Client: Which surface does this antibody Fv cover on its target, a GIY-YIG nuclease family protein from Idiomarina sp. 29L?

Target: MSWFVYILKCSDNTYYTGVTKDLKRRVEEHNGDDKKAAKYTKSRRPVCLFWSEPHESRSSACQREAAIKRMRRTEKVELASGV

Starting binder: VH: EVQLVQSGPELKKPGASVKVSCKASGYTFTDDIINWVRQAPGQGLEWMGWIYPGIGKTTYADDFKGRFVFSLDTSVSTAYLQISSLKAEDTAVYYCERSGGYDNWGQGTLVTVSS VL: DIQVTQSPSSLSASVGDRVTITCITSTDDGSQANWYQQKPGKVPKLLISGTFDLQPGVPSRFSGSGSGTDFTLTISSLQPEDVATYYCLQARKKLATFGQGTKVEIK

This is the structural model for those sequences.
Amino acid sequence: MSWFVYILKCSDNTYYTGVTKDLKRRVEEHNGDDKKAAKYTKSRRPVCLFWSEPHESRSSACQREAAIKRMRRTEKVELASGV
Amino acid sequence: EVQLVQSGPELKKPGASVKVSCKASGYTFTDDIINWVRQAPGQGLEWMGWIYPGIGKTTYADDFKGRFVFSLDTSVSTAYLQISSLKAEDTAVYYCERSGGYDNWGQGTLVTVSS
Amino acid sequence: DIQVTQSPSSLSASVGDRVTITCITSTDDGSQANWYQQKPGKVPKLLISGTFDLQPGVPSRFSGSGSGTDFTLTISSLQPEDVATYYCLQARKKLATFGQGTKVEIK
């Protein structure tokens, strides 16, 4: 099964990074499920998918997630450019 | 709210130059990429490339490397498209578009190139 | 640059019909598809970003799916206000390419 690392753009123009096995379900949860949404995204709805990247393992996705969380805004914008 | 307001229509002769402006308001201009998109009369959309006001970086699609130049004036939150050595086939509507999760389009600028 | 083929180039359907538009890219590089709607005489409007993510205010009859090289826009029940040309945009490595467009009409 594929894992995904993803970036959401929040309504306040900030970013959220996470990992999941199902991008569509997870984005829907962030926008509409008060129990499953992260605290950060729940208070900044609506959120939209800004970027994602498939990974073959959870470990690989989590390593990438940590690296992305350390990126400056300009690096995240450049990562998703063209979309 | 967020607006991208473009300069008015241009009528030019082959060989001339044109500069289209795109003034942004309602958001932090340096936060997001501006795309440039061309649409010739009766034709589809063509992605030309982007400029990122936050760092001044540009990228051009292959067909738009050369005569097409993106630039900025961040003091007035404005992006520019300059086209040099105009040809008849440059006749099109040119759009600026703010991207990055949310979508805003300028109203388009018709550039007509005829002898 | 990415080569993108969109099909069909035009279609005609009845109100209430399910409409499917496809977008195929030349390479499987993990890119996403955006879908745009352009009504006659209007500026384009983003409907779906990130292959499946509906923009605020877009009716739920619109959906997107796909991965790899094959991407699909579906209108589950075509309405008169959906008459437009639809474009996919594929993006990879800081570059993007629009499909040729699909003109949707009501019979």

Consultant: It covers several strand residues, parts of two helices and the C-terminal tail. All structures and outcomes here come from computation, not experiment. Numbering runs sequentially along each chain. HC and LC mark the binder's heavy and light chains, and unmarked residues are the target's.

Client: Is this binder improved by HC I55Y + LC A96S?

Consultant: It appears not; predicted binding worsens. In CDR-H2, the tyrosine rests on T74 as isoleucine does. In CDR-L3, the serine keeps alanine's contact with G82 and adds a hydrogen bond to its backbone. Other hydrogen bonds come and go, but the contacts don't explain the decline or single out either change. The starting design remains the baseline.

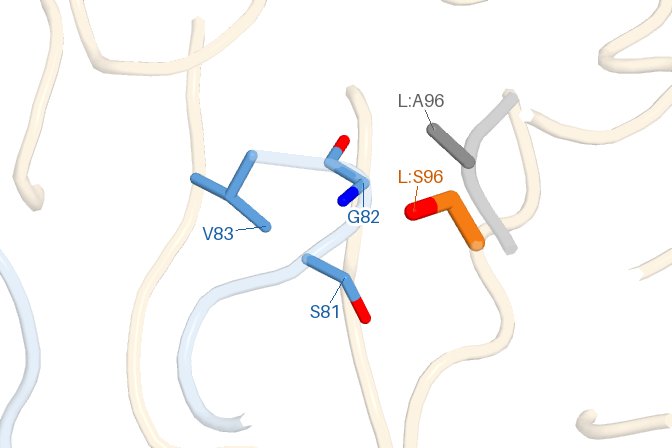
LC A96S beside S81, G82 and V83, with the old side chain gray, the new one orange and target residues blue. Each close-up shows one of several predicted models, with close polar atoms joined by dashes; a bond that most other predictions lack is treated as absent in the text.

Client: Suppose I say LC D53N would impair recognition of the target. True?

Consultant: Not true; predicted recognition stays steady. This CDR-L2 residue still touches C48 but loses its hydrogen bond to the L49 backbone, while LC Q32 gains one to S52. The aspartate's charge seems dispensable, though the baseline stands.

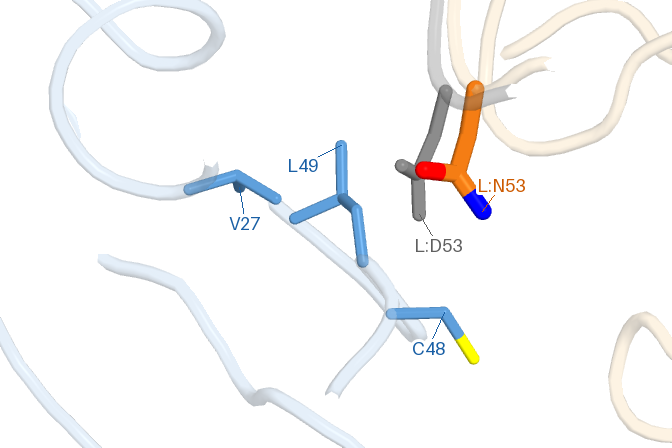
LC D53N near V27, C48 and L49.

Client: Does HC D32W undermine what the baseline already does well?

Consultant: Yes, in the prediction it does. The CDR-H1 aspartate forms a salt bridge with K9. Tryptophan lies against that lysine but cannot balance its charge, and neighboring HC D31 stops packing against R73. Bulk looks like a poor replacement for the ion pair.

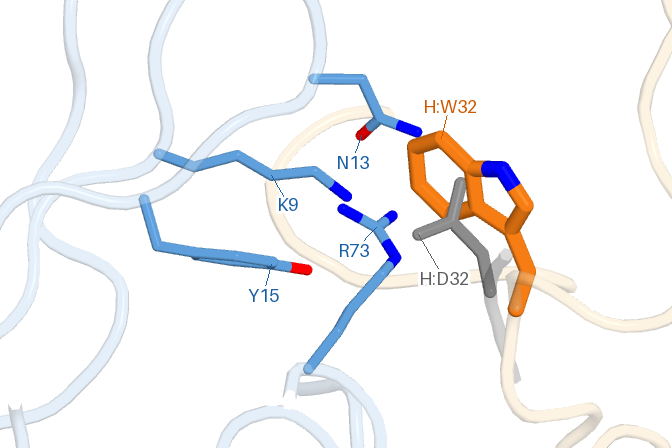
HC D32W with K9, N13, Y15 and R73.

Client: After HC D32S, how well does the binder bind?

Consultant: Probably less well than before. Serine gives up the salt bridge and only grazes V77. The binder shifts, with HC W50 moving from S81 to V83. Since a large and a small neutral residue both fare worse, the negative charge is probably what counts, and the aspartate stays.

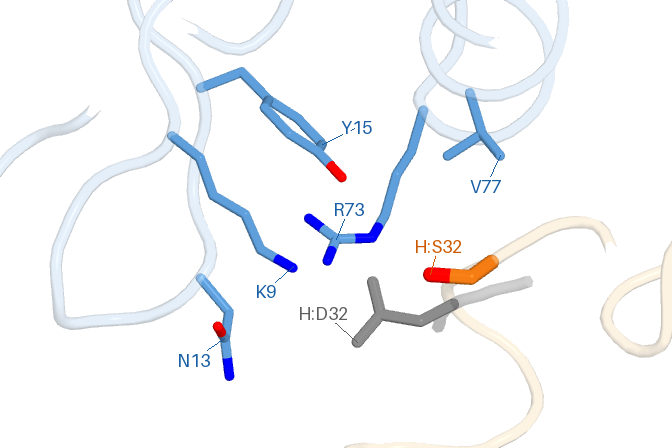
HC D32S with K9, N13, R73 and V77.

Client: What is your verdict on HC K57S + LC A96R: help, hindrance or neither?

Consultant: A major predicted hindrance. No reliable bound arrangement emerges, so there are no new contacts to read. Serine cannot reproduce the CDR-H2 lysine's salt bridge with E78, and arginine brings length and charge where alanine sits against G82. Either could be responsible, and neither is kept.

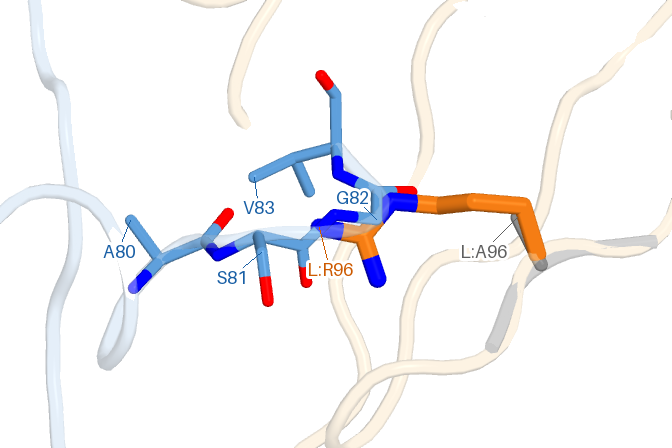
LC A96R, laid onto the earlier design's pose, near S81, G82 and V83.

Client: Is the binder improved by LC F52M?

Consultant: It appears not; modelled binding weakens. The CDR-L2 phenylalanine bridges helix residues L23, K24 and V27 and strand residue L49. Methionine reaches only K24. This largely nonpolar patch seems to suit a broad ring better than a slender, flexible chain.

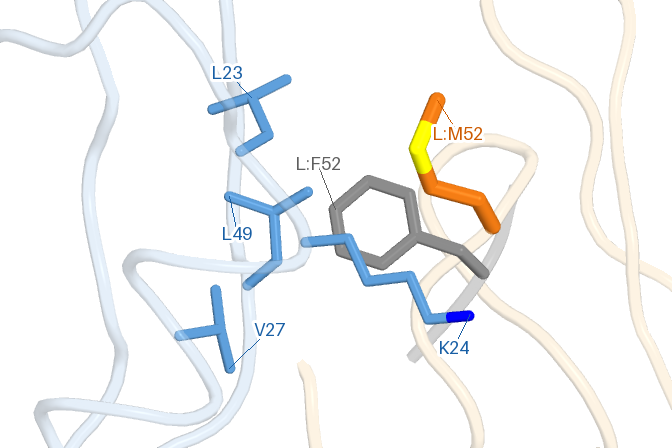
LC F52M against L23, K24, V27 and L49.

Client: HC G101F would impair recognition. True?

Consultant: Not true; recognition is predicted to improve. The CDR-H3 glycine only brushes C48 and F50, whereas phenylalanine nestles against F50 and V83, plausibly burying nonpolar surface that glycine leaves uncovered. Around it, HC G100 replaces HC S99 in hydrogen bonding to the V83 backbone, HC Y102 gains a hydrogen bond to K9, and HC R98 no longer sits close to that like-charged lysine. This variant becomes the baseline.

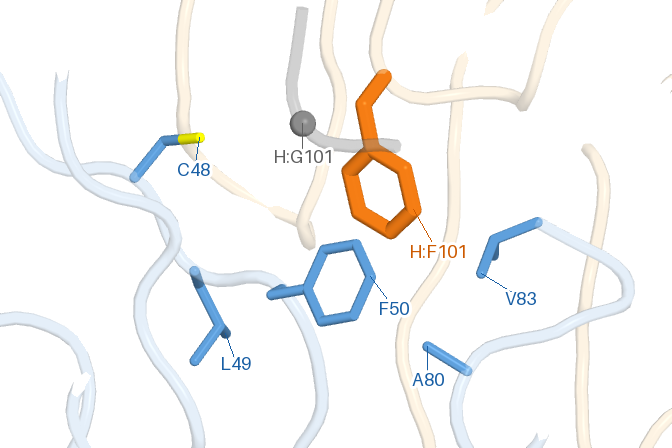
HC G101F among C48, L49, F50 and V83.

Client: Does LC Q32F undermine that baseline?

Consultant: Yes, by the prediction. The CDR-L1 glutamine hydrogen bonds to the F50 backbone. Phenylalanine cannot, although it touches F50, W51 and V83. The extra packing may not repay the cost of leaving a backbone group without its partner, so glutamine stays.

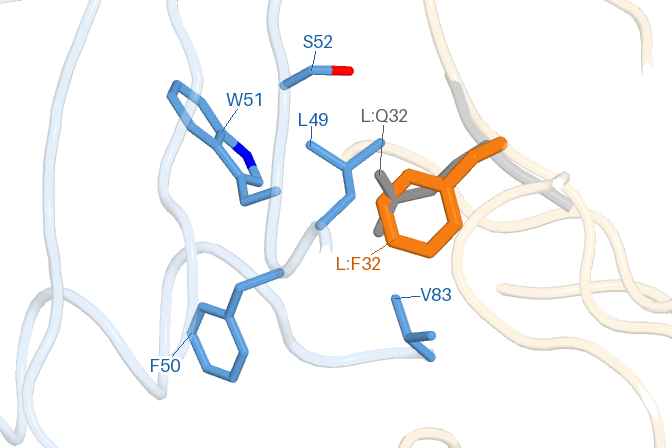
LC Q32F beside F50, W51, S52 and V83.

Client: How well does it bind after HC I33D + HC F101L?

Consultant: Probably far less well, as the prediction finds no trustworthy placement for it. Aspartate puts a charge where the CDR-H1 isoleucine meets V77 and S81, and leucine removes the ring lying on F50 and V83. Both are plausible costs, but they cannot be separated.

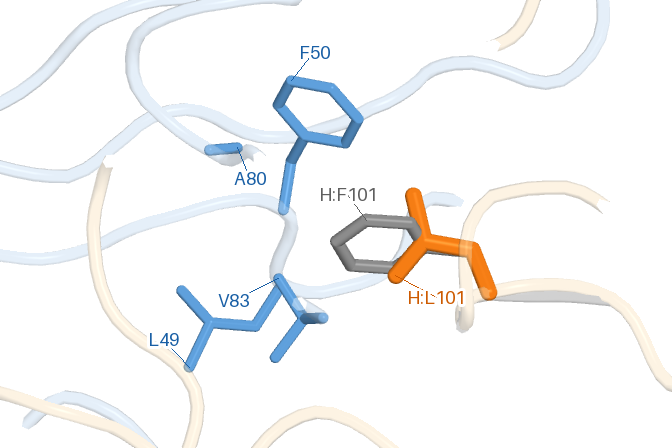
HC F101L, laid onto the earlier design's pose, near L49, F50 and V83.

Client: And your verdict on LC A96W?

Consultant: A predicted hindrance. Tryptophan trades alanine's contact with G82 for packing on S81 and a hydrogen bond to its backbone. HC W50 also gains contacts, but HC G100 and HC F101 both let go of V83. The large ring may disturb how the tail sits between the chains, so alanine stays.

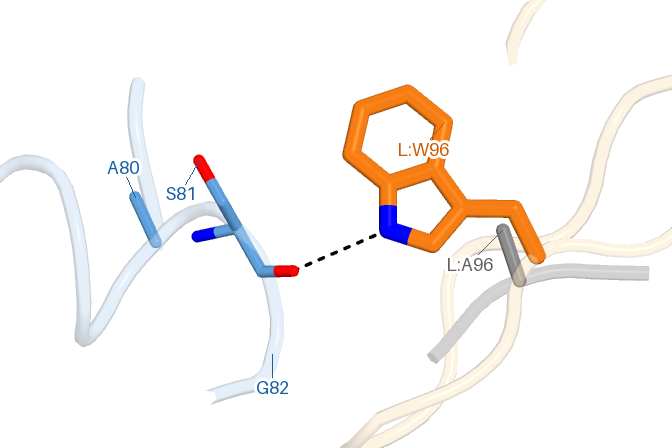
LC A96W beside A80, S81 and G82.

Client: Is the binder improved by HC K57R?

Consultant: It appears not; predicted binding is essentially unchanged. Arginine lies along E78 and forms a salt bridge with it, just as lysine does. Either long, positive side chain seems to serve, and the baseline keeps its lysine.

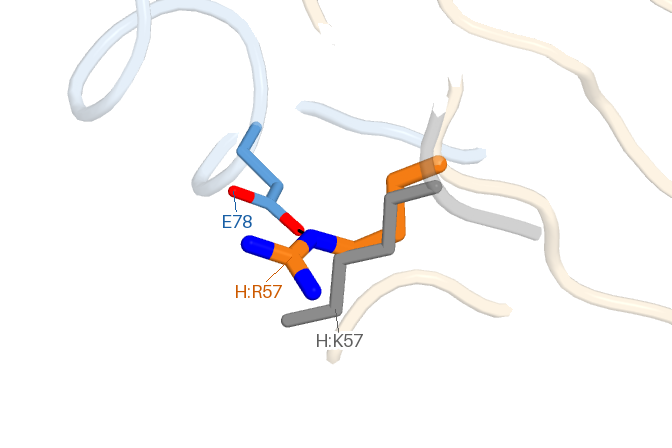
HC K57R facing E78.

Client: Would it be true to say HC I33T + HC Y52A impairs recognition?

Consultant: True, and the predicted loss is large. Threonine makes only glancing contact with V77 and S81, which isoleucine packs against. Alanine loses the CDR-H2 tyrosine's hold on T74 and V77 altogether. Together they uncover much of this helix face, which probably explains the drop, though each one's share is unknown.

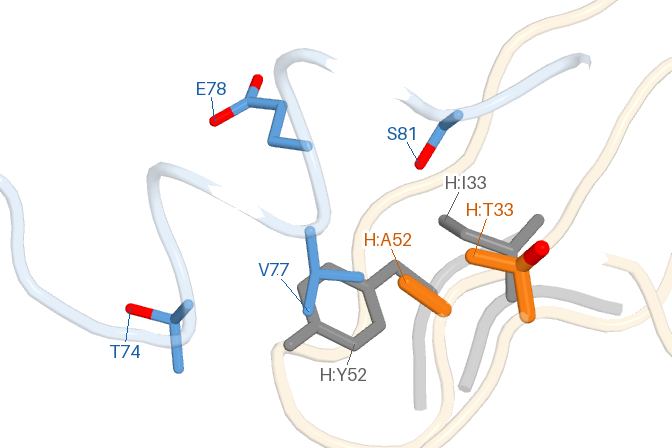
HC I33T + HC Y52A opposite T74, V77, E78 and S81.

Client: Does HC Y102D undermine the baseline?

Consultant: Yes, it is expected to. An acid might seem a natural partner for K9, but this short one makes no lasting target contact, and the tyrosine's hydrogen bond disappears. HC F101 also loses F50 and V83, and new CDR-H1 contacts with R73 and N13 evidently don't compensate. The tyrosine may help position CDR-H3, and it stays.

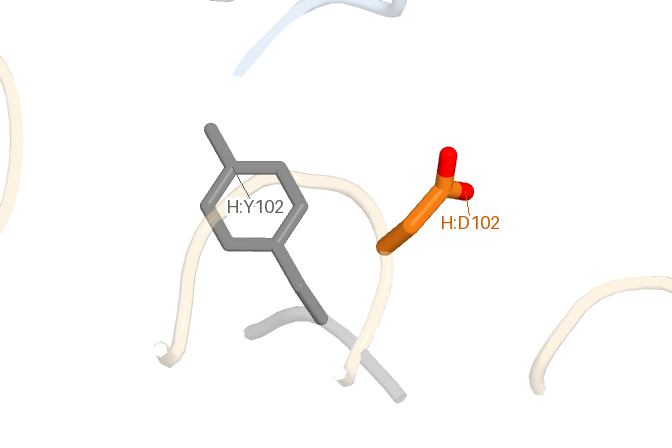
HC Y102D, with the old binder laid onto the new pose and no target residue close enough to draw.

Client: After LC L89I, how well does it bind?

Consultant: Probably about as well as before. Both isomers only skim G82 and V83 from CDR-L3, so moving the branch seems to matter little. HC W50 picks up a contact with E78, but the baseline is unchanged.

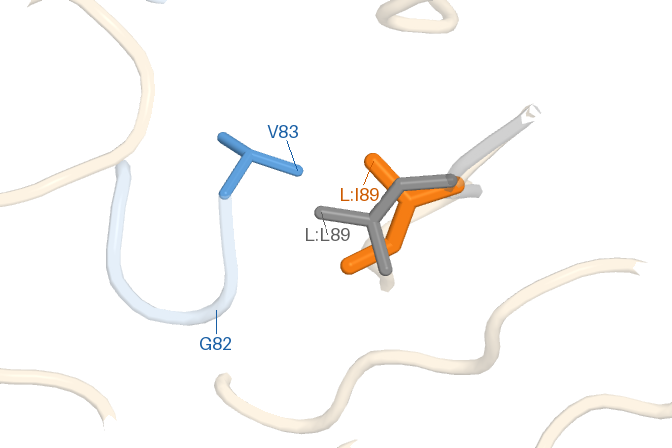
LC L89I near G82 and V83.

Client: Is HC I33V a help, a hindrance or neither?

Consultant: Neither, really, in the prediction. Valine loosens the packing on V77 and S81, while HC F101 moves from V83 toward K9 and C48. Isoleucine stays, but its close fit seems inessential. That hints that the loss with HC I33T + HC Y52A owes more to the missing tyrosine, although threonine's polarity could also matter.

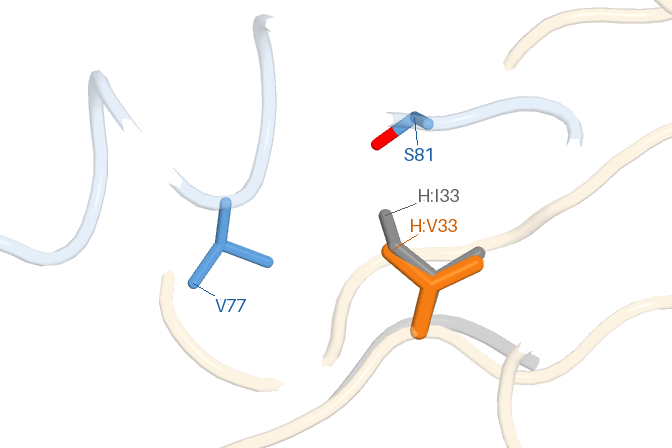
HC I33V beside V77 and S81.

Client: Is the binder improved by LC S31Y + LC D53M?

Consultant: It appears so; predicted binding strengthens. The CDR-L1 serine has no consistent target contact, whereas tyrosine reaches E53 and P54. Methionine gives up aspartate's hydrogen bond to the L49 backbone but packs against V27, C48 and L49, a nonpolar setting that should suit it. HC F101 again exchanges V83 for K9 and C48. Either change, or both, could supply the gain, and the pair is carried forward.

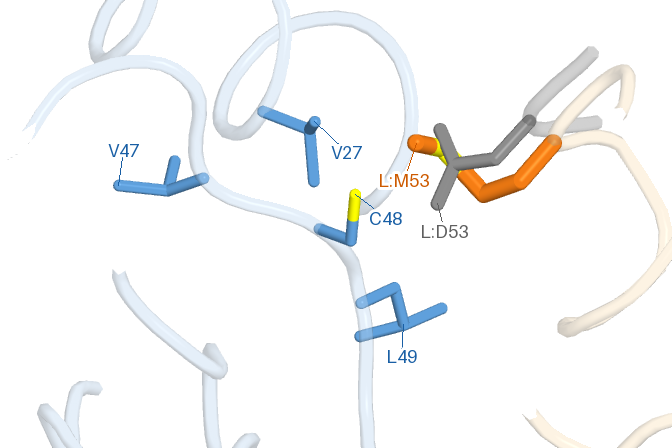
LC D53M among V27, V47, C48 and L49.

Client: Which design is best overall?

Consultant: The one carrying HC G101F + LC S31Y + LC D53M. It is predicted to bind better than the starting design, with moderate confidence in the modelled interface.

Final binder: VH: EVQLVQSGPELKKPGASVKVSCKASGYTFTDDIINWVRQAPGQGLEWMGWIYPGIGKTTYADDFKGRFVFSLDTSVSTAYLQISSLKAEDTAVYYCERSGFYDNWGQGTLVTVSS VL: DIQVTQSPSSLSASVGDRVTITCITSTDDGYQANWYQQKPGKVPKLLISGTFMLQPGVPSRFSGSGSGTDFTLTISSLQPEDVATYYCLQARKKLATFGQGTKVEIK

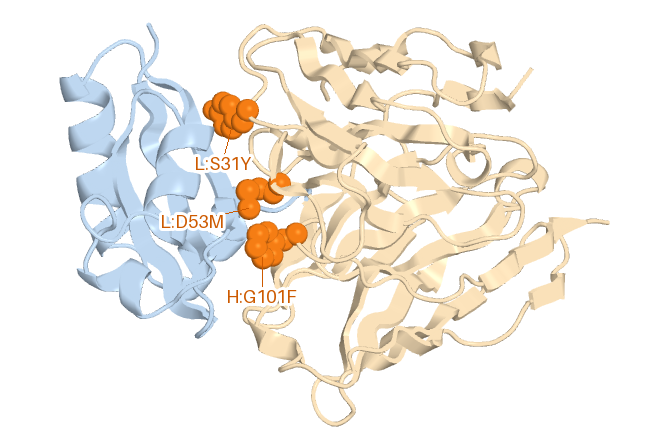
The whole final complex, with the target pale blue, the binder pale orange and side chains that differ from the start as orange spheres.

Client: So what does this target want from a binder?

Consultant: The predictions favor aromatic rings on its nonpolar patches: HC F101 over F50, and LC F52 across L23, K24, V27 and L49. They favor LC Y31 and LC M53 as a pair, and probably HC Y52 on T74 and V77, with isoleucine or valine at HC position 33.

Among polar contacts, they favor an acid at HC position 32 and tyrosine at HC position 102 for K9, lysine or arginine at HC position 57 for E78, and LC Q32 for the F50 backbone. They argue against bulk at LC position 96 beside the tail, against thinning the cover on the T74 and V77 helix, and against trading the polar contacts of HC D32 or LC Q32 for aromatic packing.